# Side-chain swaps in a minibinder against a transcriptional regulator

Target, a transcriptional regulator from Actinomycetota (possibly a single domain): MSKSSRSADDACCPPGALLREPLSAAAATDMATKLKALADPVRLQLFSAVASHAGGEACVCDISAGVEVSQPTISHHLRVLRDAGLLTSQRRASWVYYAVVPDALASLAVLLGATSAQMSA

Starting binder, 86 residues: GLSLEELRELLERLIFGGQMGAVARIMRAYGLNRDEEAKRLFHELFLAEDEYYEEGDDEELYARMMRAGRELLAALIARIAERRAR

In silico complex, binder last:
């Protein structure tokens, strides 16, 4: 009786659920695209390099210093991250900057943070 | 340790071997990741290489990429020499 009779949101969600609600089909597709793009050690290094700079953006020379791959490989990996919606790129005069898409990072953090919160108990 | 000539040979090999991460690390070691002209030339080379990769083996794009590499090399050596003299 304890689970089904006491909740203010009691239609379908027991207390202690790991997520507030399931991902929609569209959200799951979008998240899977982003996770696939991050499932590569080089792309994780590149994404974290951009995310670790002030304002979540960095010029390509600073990003490039953090990885040990050829330039064609670096630009390919950055393109994969951009196409997945994890980074944007912008040419500012003669410079190329990459920036983390804030909504993409927030979406990942919510899913992973919920999992991390349950594991910390 | 490296003489300027040894460093030029190393940077030439890195630039024209597509090792732009290593070039960027050398630039950072000398504070050249904050030097506006060195940064501009690095970005020019990055853009030229990116375009060459996208379009395939285009002869004019290759020549532009090689010219951007030579300009970057010359600028880096000149700036590193200046910093070593201090």
């Amino acid at each position: 009786m304890s689970k089904s009779s006491r909740s203010a949101d009691d239609a379908c969600c027991p207390p202690g659920a790991l997520l507030r609600e399931p991902l929609s089909a569209a959200a799951a597709t979008d998240m899977a695209t982003k996770l696939k793009a991050l499932a590569d050690p080089v792309r994780l290094q590149l994404f974290s390099a951009v995310a670790s700079h002030a304002g979540g953006e960095a010029c390509v020379c600073d990003i490039s210093a953090g990885v040990e791959v050829s330039q064609p490989t670096i630009s390919h990996h950055l393109r994969v991250l951009r196409d997945a919606g994890l980074l944007t790129s912008q040419r500012r005069a003669s410079w190329v900057y990459y920036a983390v898409v804030p909504d993409a990072l927030a979406s990942l953090a919510v899913l992973l943070g919920a999992t991390s919160a349950q594991m910390s108990a | 340790g490296l003489s300027l000539e040894e460093l030029r040979e190393l940077l030439e090999r890195l630039i024209f071997g597509g090792q732009m991460g290593a070039v960027a690390r050398i630039m950072r070691a000398y504070g050249l990741n904050r030097d506006e002209e060195a940064k501009r030339l690095f970005h020019e080379l990055f853009l030229a290489e990116d375009e060459y990769y996208e379009e395939g083996d285009d002869e004019e794009l290759y020549a532009r990429m090689m010219r951007a590499g030579r300009e970057l090399l010359a600028a880096l050596i000149a700036r590193i020499a200046e910093r070593r003299a201090r």

The target site includes helical residues from Val60 to Gly66 and from Gln71 to Leu78, the loop between them, and strand residues such as Trp95 and Val96. It mixes nonpolar surface with polar and charged groups.

All structures and binding outcomes here come from computation, not experiment. Each variant is built on the running best and compared with it. At first that is the starting design, which has no reliably predicted position on the target.

## Variant 1

Q: Does predicted binding survive Gly21Thr + Ala24Trp intact?

A: No, it weakens. Both swaps enlarge small residues in the binder's second helix. Neither design settles convincingly on the target, so no contact explains the decline, and the swaps are dropped.

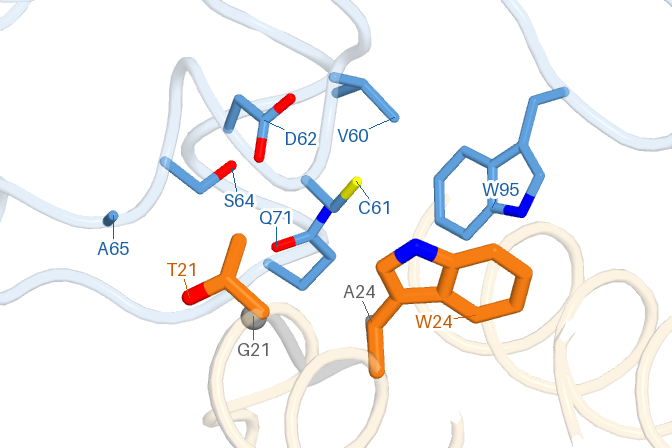
Gly21Thr + Ala24Trp near target Val60, Ser64 and Ala65, with the old binder laid onto the new pose, old side chains gray, new ones orange and target residues blue. Dashes in these pictures mark polar contacts in a single prediction; the description keeps to bonds found in a majority of the models.

## Variant 2

Q: Is Phe46Trp predicted to bind better than, worse than or the same as the running best?

A: Worse. The swap puts a larger aromatic ring in the binder's third helix. Placement is uncertain before and after, which leaves the cause open. The starting design stays.

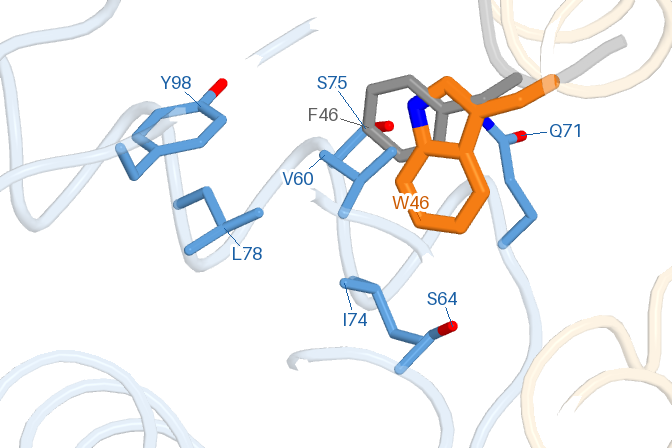
Phe46Trp with target Val60, Ser64, Gln71, Ile74 and Leu78.

## Variant 3

Q: Does Gly18Ile + Arg25Glu + Asn33Ser + Phe42Ala make the binder stick better?

A: No, it makes predicted binding worse. The swaps alter two binder loops, reverse a charge in the second helix and remove a ring from the third. There is still no dependable interface to interpret, and none is kept.

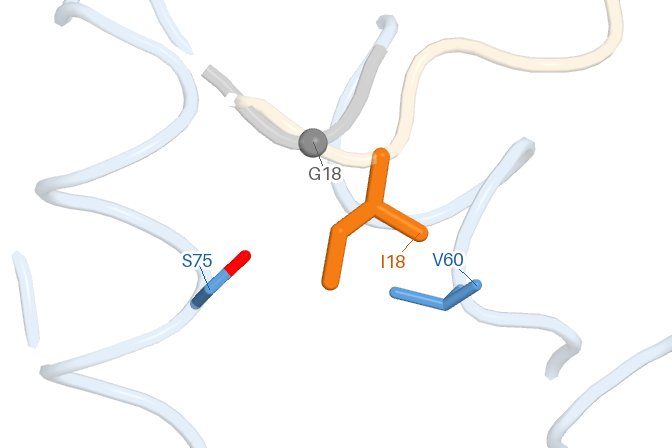
Gly18Ile with target Val60 and Ser75, the old binder laid onto the new pose.

## Variant 4

Q: Does the Asn33Phe + Glu36Met variant hold on to the target more tightly?

A: Seemingly yes: predicted binding improves, and the binder now takes a definite position. Its loop residue Phe33 rests against target Cys61, and Met36, in its third helix, lies against target Trp95.

Trading polar side chains for nonpolar ones plausibly suits a cysteine and an aromatic ring, though neither swap can be credited alone. This variant becomes the running best.

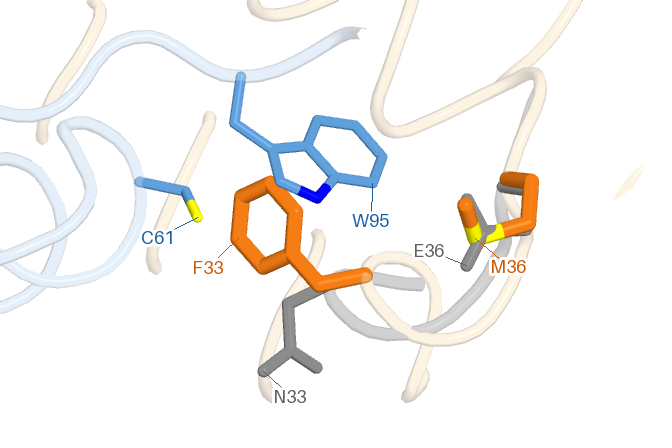
Asn33Phe + Glu36Met with target Cys61 and Trp95, the old binder laid onto the new pose.

## Variant 5

Q: What happens to affinity when Gly18Asn + Gly21Gln + Arg25Phe + Arg28Tyr is introduced?

A: Predicted affinity falls sharply, and the binder's position becomes uncertain. In the running best, binder Arg25 and Arg28 form salt bridges with target Glu68 and Asp62, respectively. Binder Gly18 grazes target Thr73, while Gly21 skims target Ser64, Ala65, Val67 and Ile74.

Neutral rings cannot replace those charge pairs, and enlarging the glycines may cause crowding. Either could contribute, and the set is discarded.

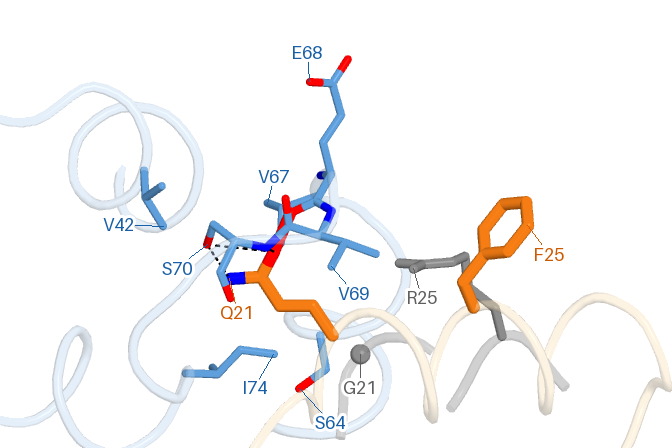
Gly21Gln + Arg25Phe with target Ser64, Val67, Glu68 and Ile74.

## Variant 6

Q: Does binding come through Phe33Ile + Lys39Arg intact?

A: No, it is predicted to weaken. Beforehand, binder Phe33 meets target Cys61 and binder Lys39 lies along target Trp95; afterward, no arrangement is trustworthy. The swaps preserve nonpolar character and positive charge, respectively, so shape may matter at one or both positions. The running best is unchanged.

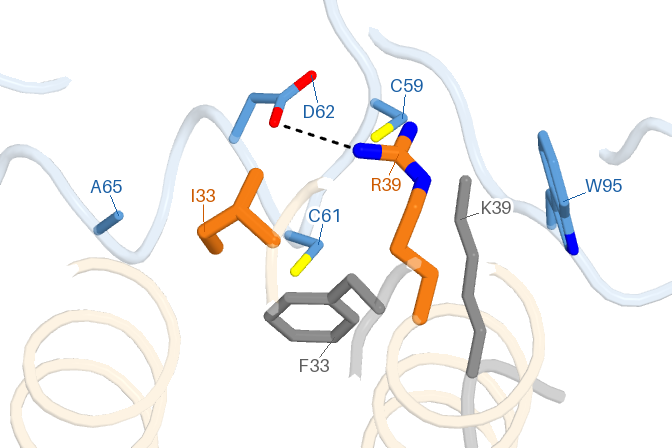
Phe33Ile + Lys39Arg with target Cys59, Cys61, Asp62 and Trp95.

## Variant 7

Q: Is Gly21Leu + Ala24Tyr + His43Trp + Asp50Glu better, worse or the same for binding?

A: Far worse in the prediction, with no settled placement. In the running best, binder His43 nestles among target Val60, Cys61, Trp95 and Val96, hydrogen-bonding to the Val96 backbone. Binder Asp50 touches target Ser75 and forms a salt bridge with target Arg79. Binder Gly21 and Ala24 sit by target Ser64 and Ala65.

Every swap adds bulk where the proteins already meet, so crowding is plausible, although no single culprit can be named. All four are dropped.

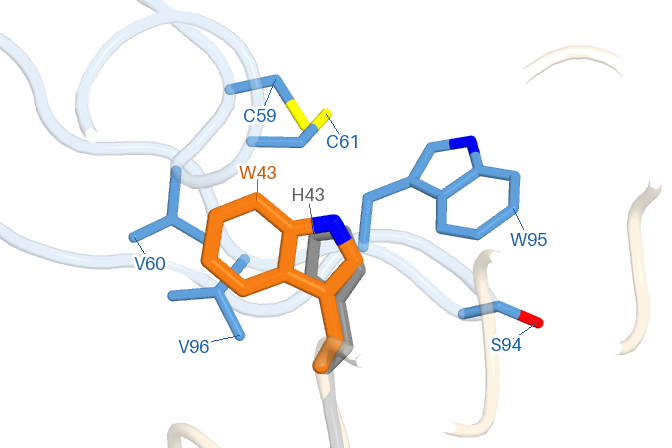
His43Trp with target Val60, Cys61, Trp95 and Val96, the variant laid onto the earlier design's pose.

## Variant 8

Q: Does the Arg25Val variant grip the target more tightly?

A: Seemingly not; its predicted grip loosens greatly. From the binder's second helix, Arg25 leans on target Ala65, hydrogen-bonds to the backbone of target Val67 and pairs with target Glu68. Short, uncharged valine can make neither polar link, which probably explains why the complex loses its defined arrangement. Arg25 stays.

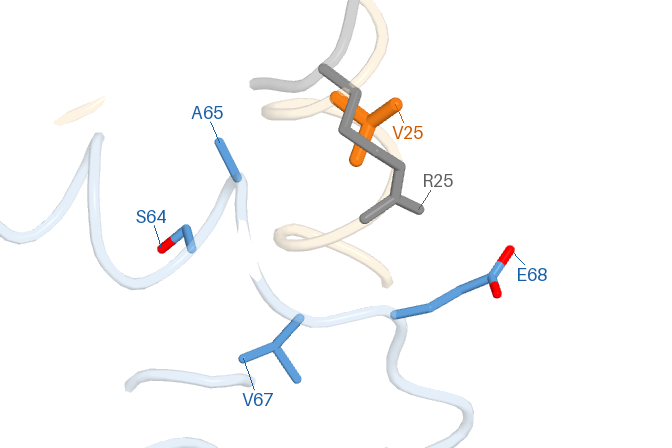
Arg25Val with target Ser64, Ala65, Val67 and Glu68.

## Variant 9

Q: What happens to affinity when Leu47Ile enters the binder?

A: Predicted affinity rises. Leu47, in the binder's third helix, contacts target Val96. Isoleucine keeps that contact and also reaches target Arg91. It is the same size but branches nearer the backbone, which may fit these strand residues better. Ile47 joins Phe33 and Met36 in the running best.

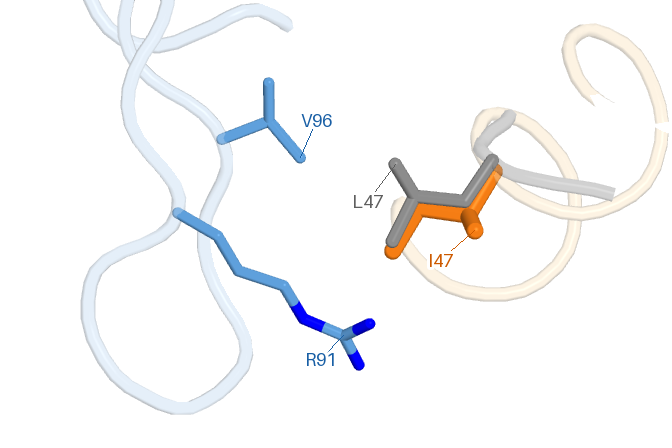
Leu47Ile with target Arg91 and Val96.

## Variant 10

Q: Does binding survive Phe46Trp intact on this background?

A: No, modelled binding weakens greatly. Binder Phe46 sits against target Val60, Ser75, Leu78 and Tyr98. Tryptophan keeps Val60 but trades the rest for Ser64, Gln71 and Ile74, with a backbone hydrogen bond to Gln71.

Elsewhere, binder Gly18 and Met20 engage target Gln71, and binder Arg25 bonds to the target Ala65 backbone. Binder Ala24, Arg25 and Arg28 lose packing against target Ser64, Glu68 and Ala65, respectively. These mixed changes do not clearly explain so large a drop. Phe46 stays.

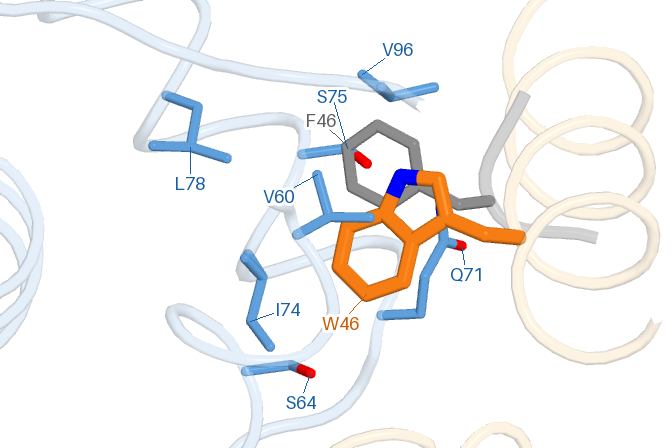
Phe46Trp with target Val60, Ser64, Gln71, Ile74, Ser75 and Leu78.

## Variant 11

Q: Is Met36Val + Phe46Met better than, worse than or level with the running best?

A: Far worse for predicted binding, and the binder can no longer be placed reliably. Valine shortens the side chain that reaches target Trp95, while methionine removes the ring beside target Val60, Leu78 and Tyr98. Nonpolar character alone seems insufficient at one or both positions. Neither swap is kept.

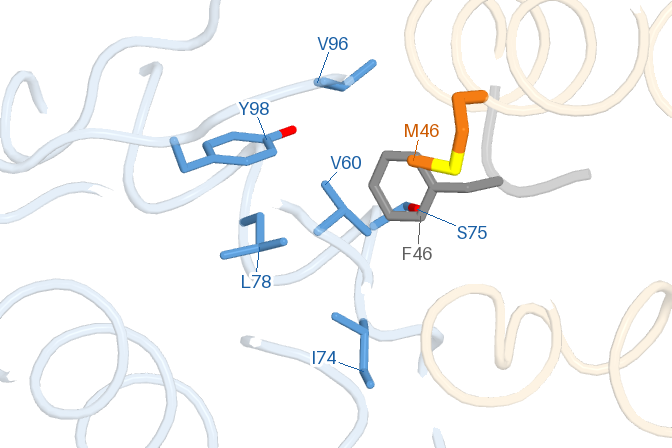
Phe46Met with target Val60, Ser75, Leu78 and Tyr98.

## Variant 12

Q: Does Gly18Ser make the binder stick better?

A: No, it makes predicted binding much worse and leaves the docking uncertain. Gly18, in a binder loop, only brushes target Thr73, so its contacts do not explain the loss. Serine might change the loop's preferred shape in this setting. The running best stands.

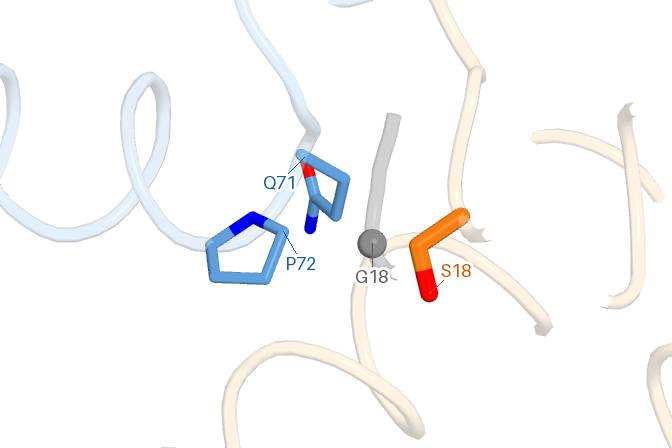
Gly18Ser with target Gln71 and Pro72.

## Variant 13

Q: Does the Glu49Gln + Glu54Ser variant hold on more tightly?

A: Seemingly not; its computed grip is far looser. Binder Glu49 touches target Thr73, whereas Gln49 finds no steady partner. Binder Glu54 lies against target Arg79, and Ser54 hydrogen-bonds to it instead. Binder Phe46 also leaves target Leu78 and Tyr98 and gains Ile74.

Removing negative charge near Arg79, or disturbing the ring's seat, could account for the decline. Both swaps are dropped.

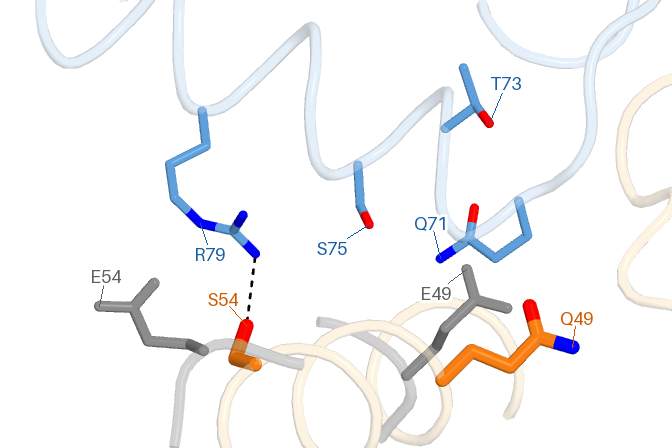
Glu49Gln + Glu54Ser with target Gln71, Thr73, Ser75 and Arg79.

## Variant 14

Q: What happens to affinity with Gly17Gln + Glu49His?

A: Predicted affinity falls steeply. Gly17, in the binder's first helix, makes a backbone hydrogen bond to target Gln71, and binder Glu49 meets target Thr73. Neither replacement keeps a lasting contact. Binder Phe46 again exchanges target Leu78 and Tyr98 for Ile74, which suggests that position 49 may influence how the ring sits. The pair is discarded.

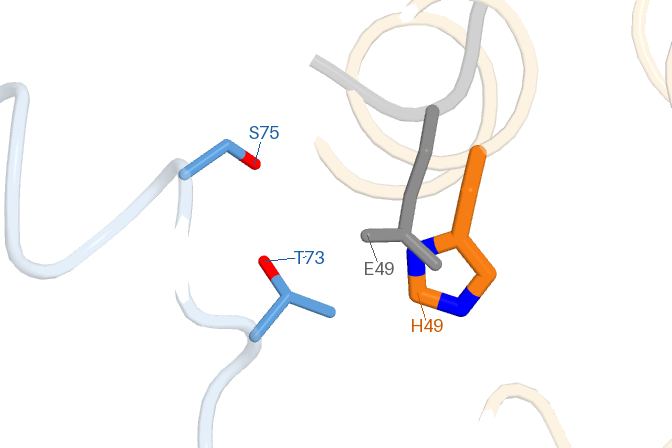
Glu49His with target Thr73 and Ser75.

## Variant 15

Q: Does binding survive Gly18Ser + Phe33Asn + Phe46Trp + Glu49Gln intact?

A: Yes, and it is predicted to improve greatly. Binder positions 18 and 49 switch from target Thr73 to Gln71: Ser18 makes a backbone-to-backbone hydrogen bond with it, and Gln49 rests against it. Binder Trp46 repeats its contacts from variant 10, with target Val60, Ser64, Gln71 and Ile74. Restoring binder Asn33 gives up that position's contact with target Cys61.

Elsewhere, binder Met20 gains target Gln71, binder Phe42 gains target Val60, and binder Arg25 bonds to the target Ala65 backbone. Binder Ala24, Arg25 and Arg40 lose packing against target Ser64, Glu68 and Trp95, respectively.

Gly18Ser and Phe46Trp each fare badly alone, as does Glu49Gln alongside Glu54Ser. The swaps therefore appear to depend on one another, perhaps by jointly enclosing target Gln71, and none earns sole credit. All four enter the running best.

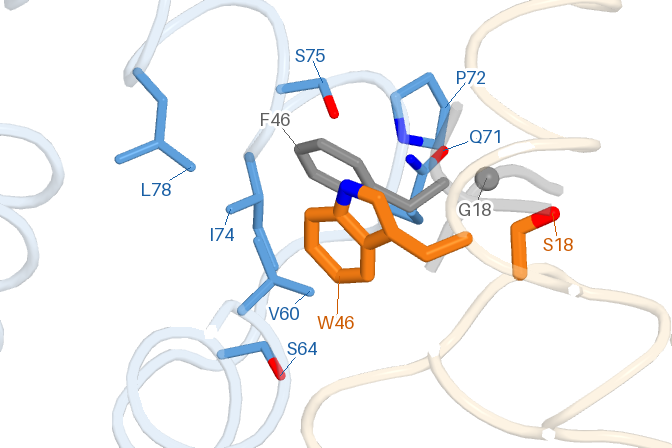
Gly18Ser + Phe46Trp with target Val60, Ser64, Gln71, Pro72 and Ile74.

## Variant 16

Q: Is Gly21Asn better, worse or the same for binding?

A: Far worse, by prediction. Binder Gly21 lightly touches target Ser64, Ala65 and Val67. Asparagine hydrogen-bonds to the backbone of target Val67 and Val69, while binder Ser18 gains target Pro72 and binder Arg28 loses target Ala65.

The new bonds may not repay the cost of burying a larger, polar group in a tight space. Gly21 stays.

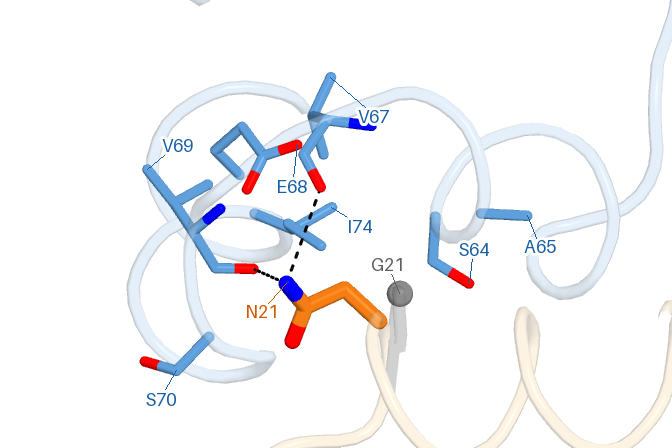
Gly21Asn with target Ser64, Ala65, Val67 and Val69.

## The resulting design

The overall best is variant 15, predicted to bind far better than the start. Its net changes are Gly18Ser + Glu36Met + Phe46Trp + Leu47Ile + Glu49Gln.

Final binder: GLSLEELRELLERLIFGSQMGAVARIMRAYGLNRDMEAKRLFHELWIAQDEYYEEGDDEELYARMMRAGRELLAALIARIAERRAR

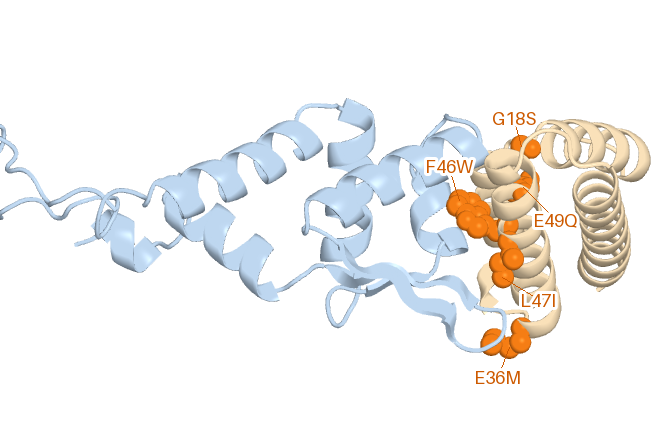
The whole final complex, with the target pale blue, the binder pale orange and side chains that differ from the start as orange spheres.

## What this target wants from a binder

The predictions favor a third helix that covers the target's nonpolar surface with well-fitted side chains. Binder Met36 and Lys39 lie along target Trp95, binder Phe42 and His43 meet target Val60, and branched Ile47 reaches target Arg91 and Val96. Binder Glu44 and Asp50 add hydrogen bonds to target Ser94 and Ser75, respectively.

In the second helix, they favor long, positive Arg25 and Arg28 opposite target Glu68 and Asp62, with small residues at binder positions 21 and 24. The evidence is firmest for Arg25 and Gly21, each tested alone.

Around target Gln71, they favor binder Ser18, Trp46 and Gln49 as a set, introduced together with Asn33. They disfavor adding Ser18 or Trp46 alone, removing Arg25, or enlarging Gly21, even when the larger residue brings new hydrogen bonds.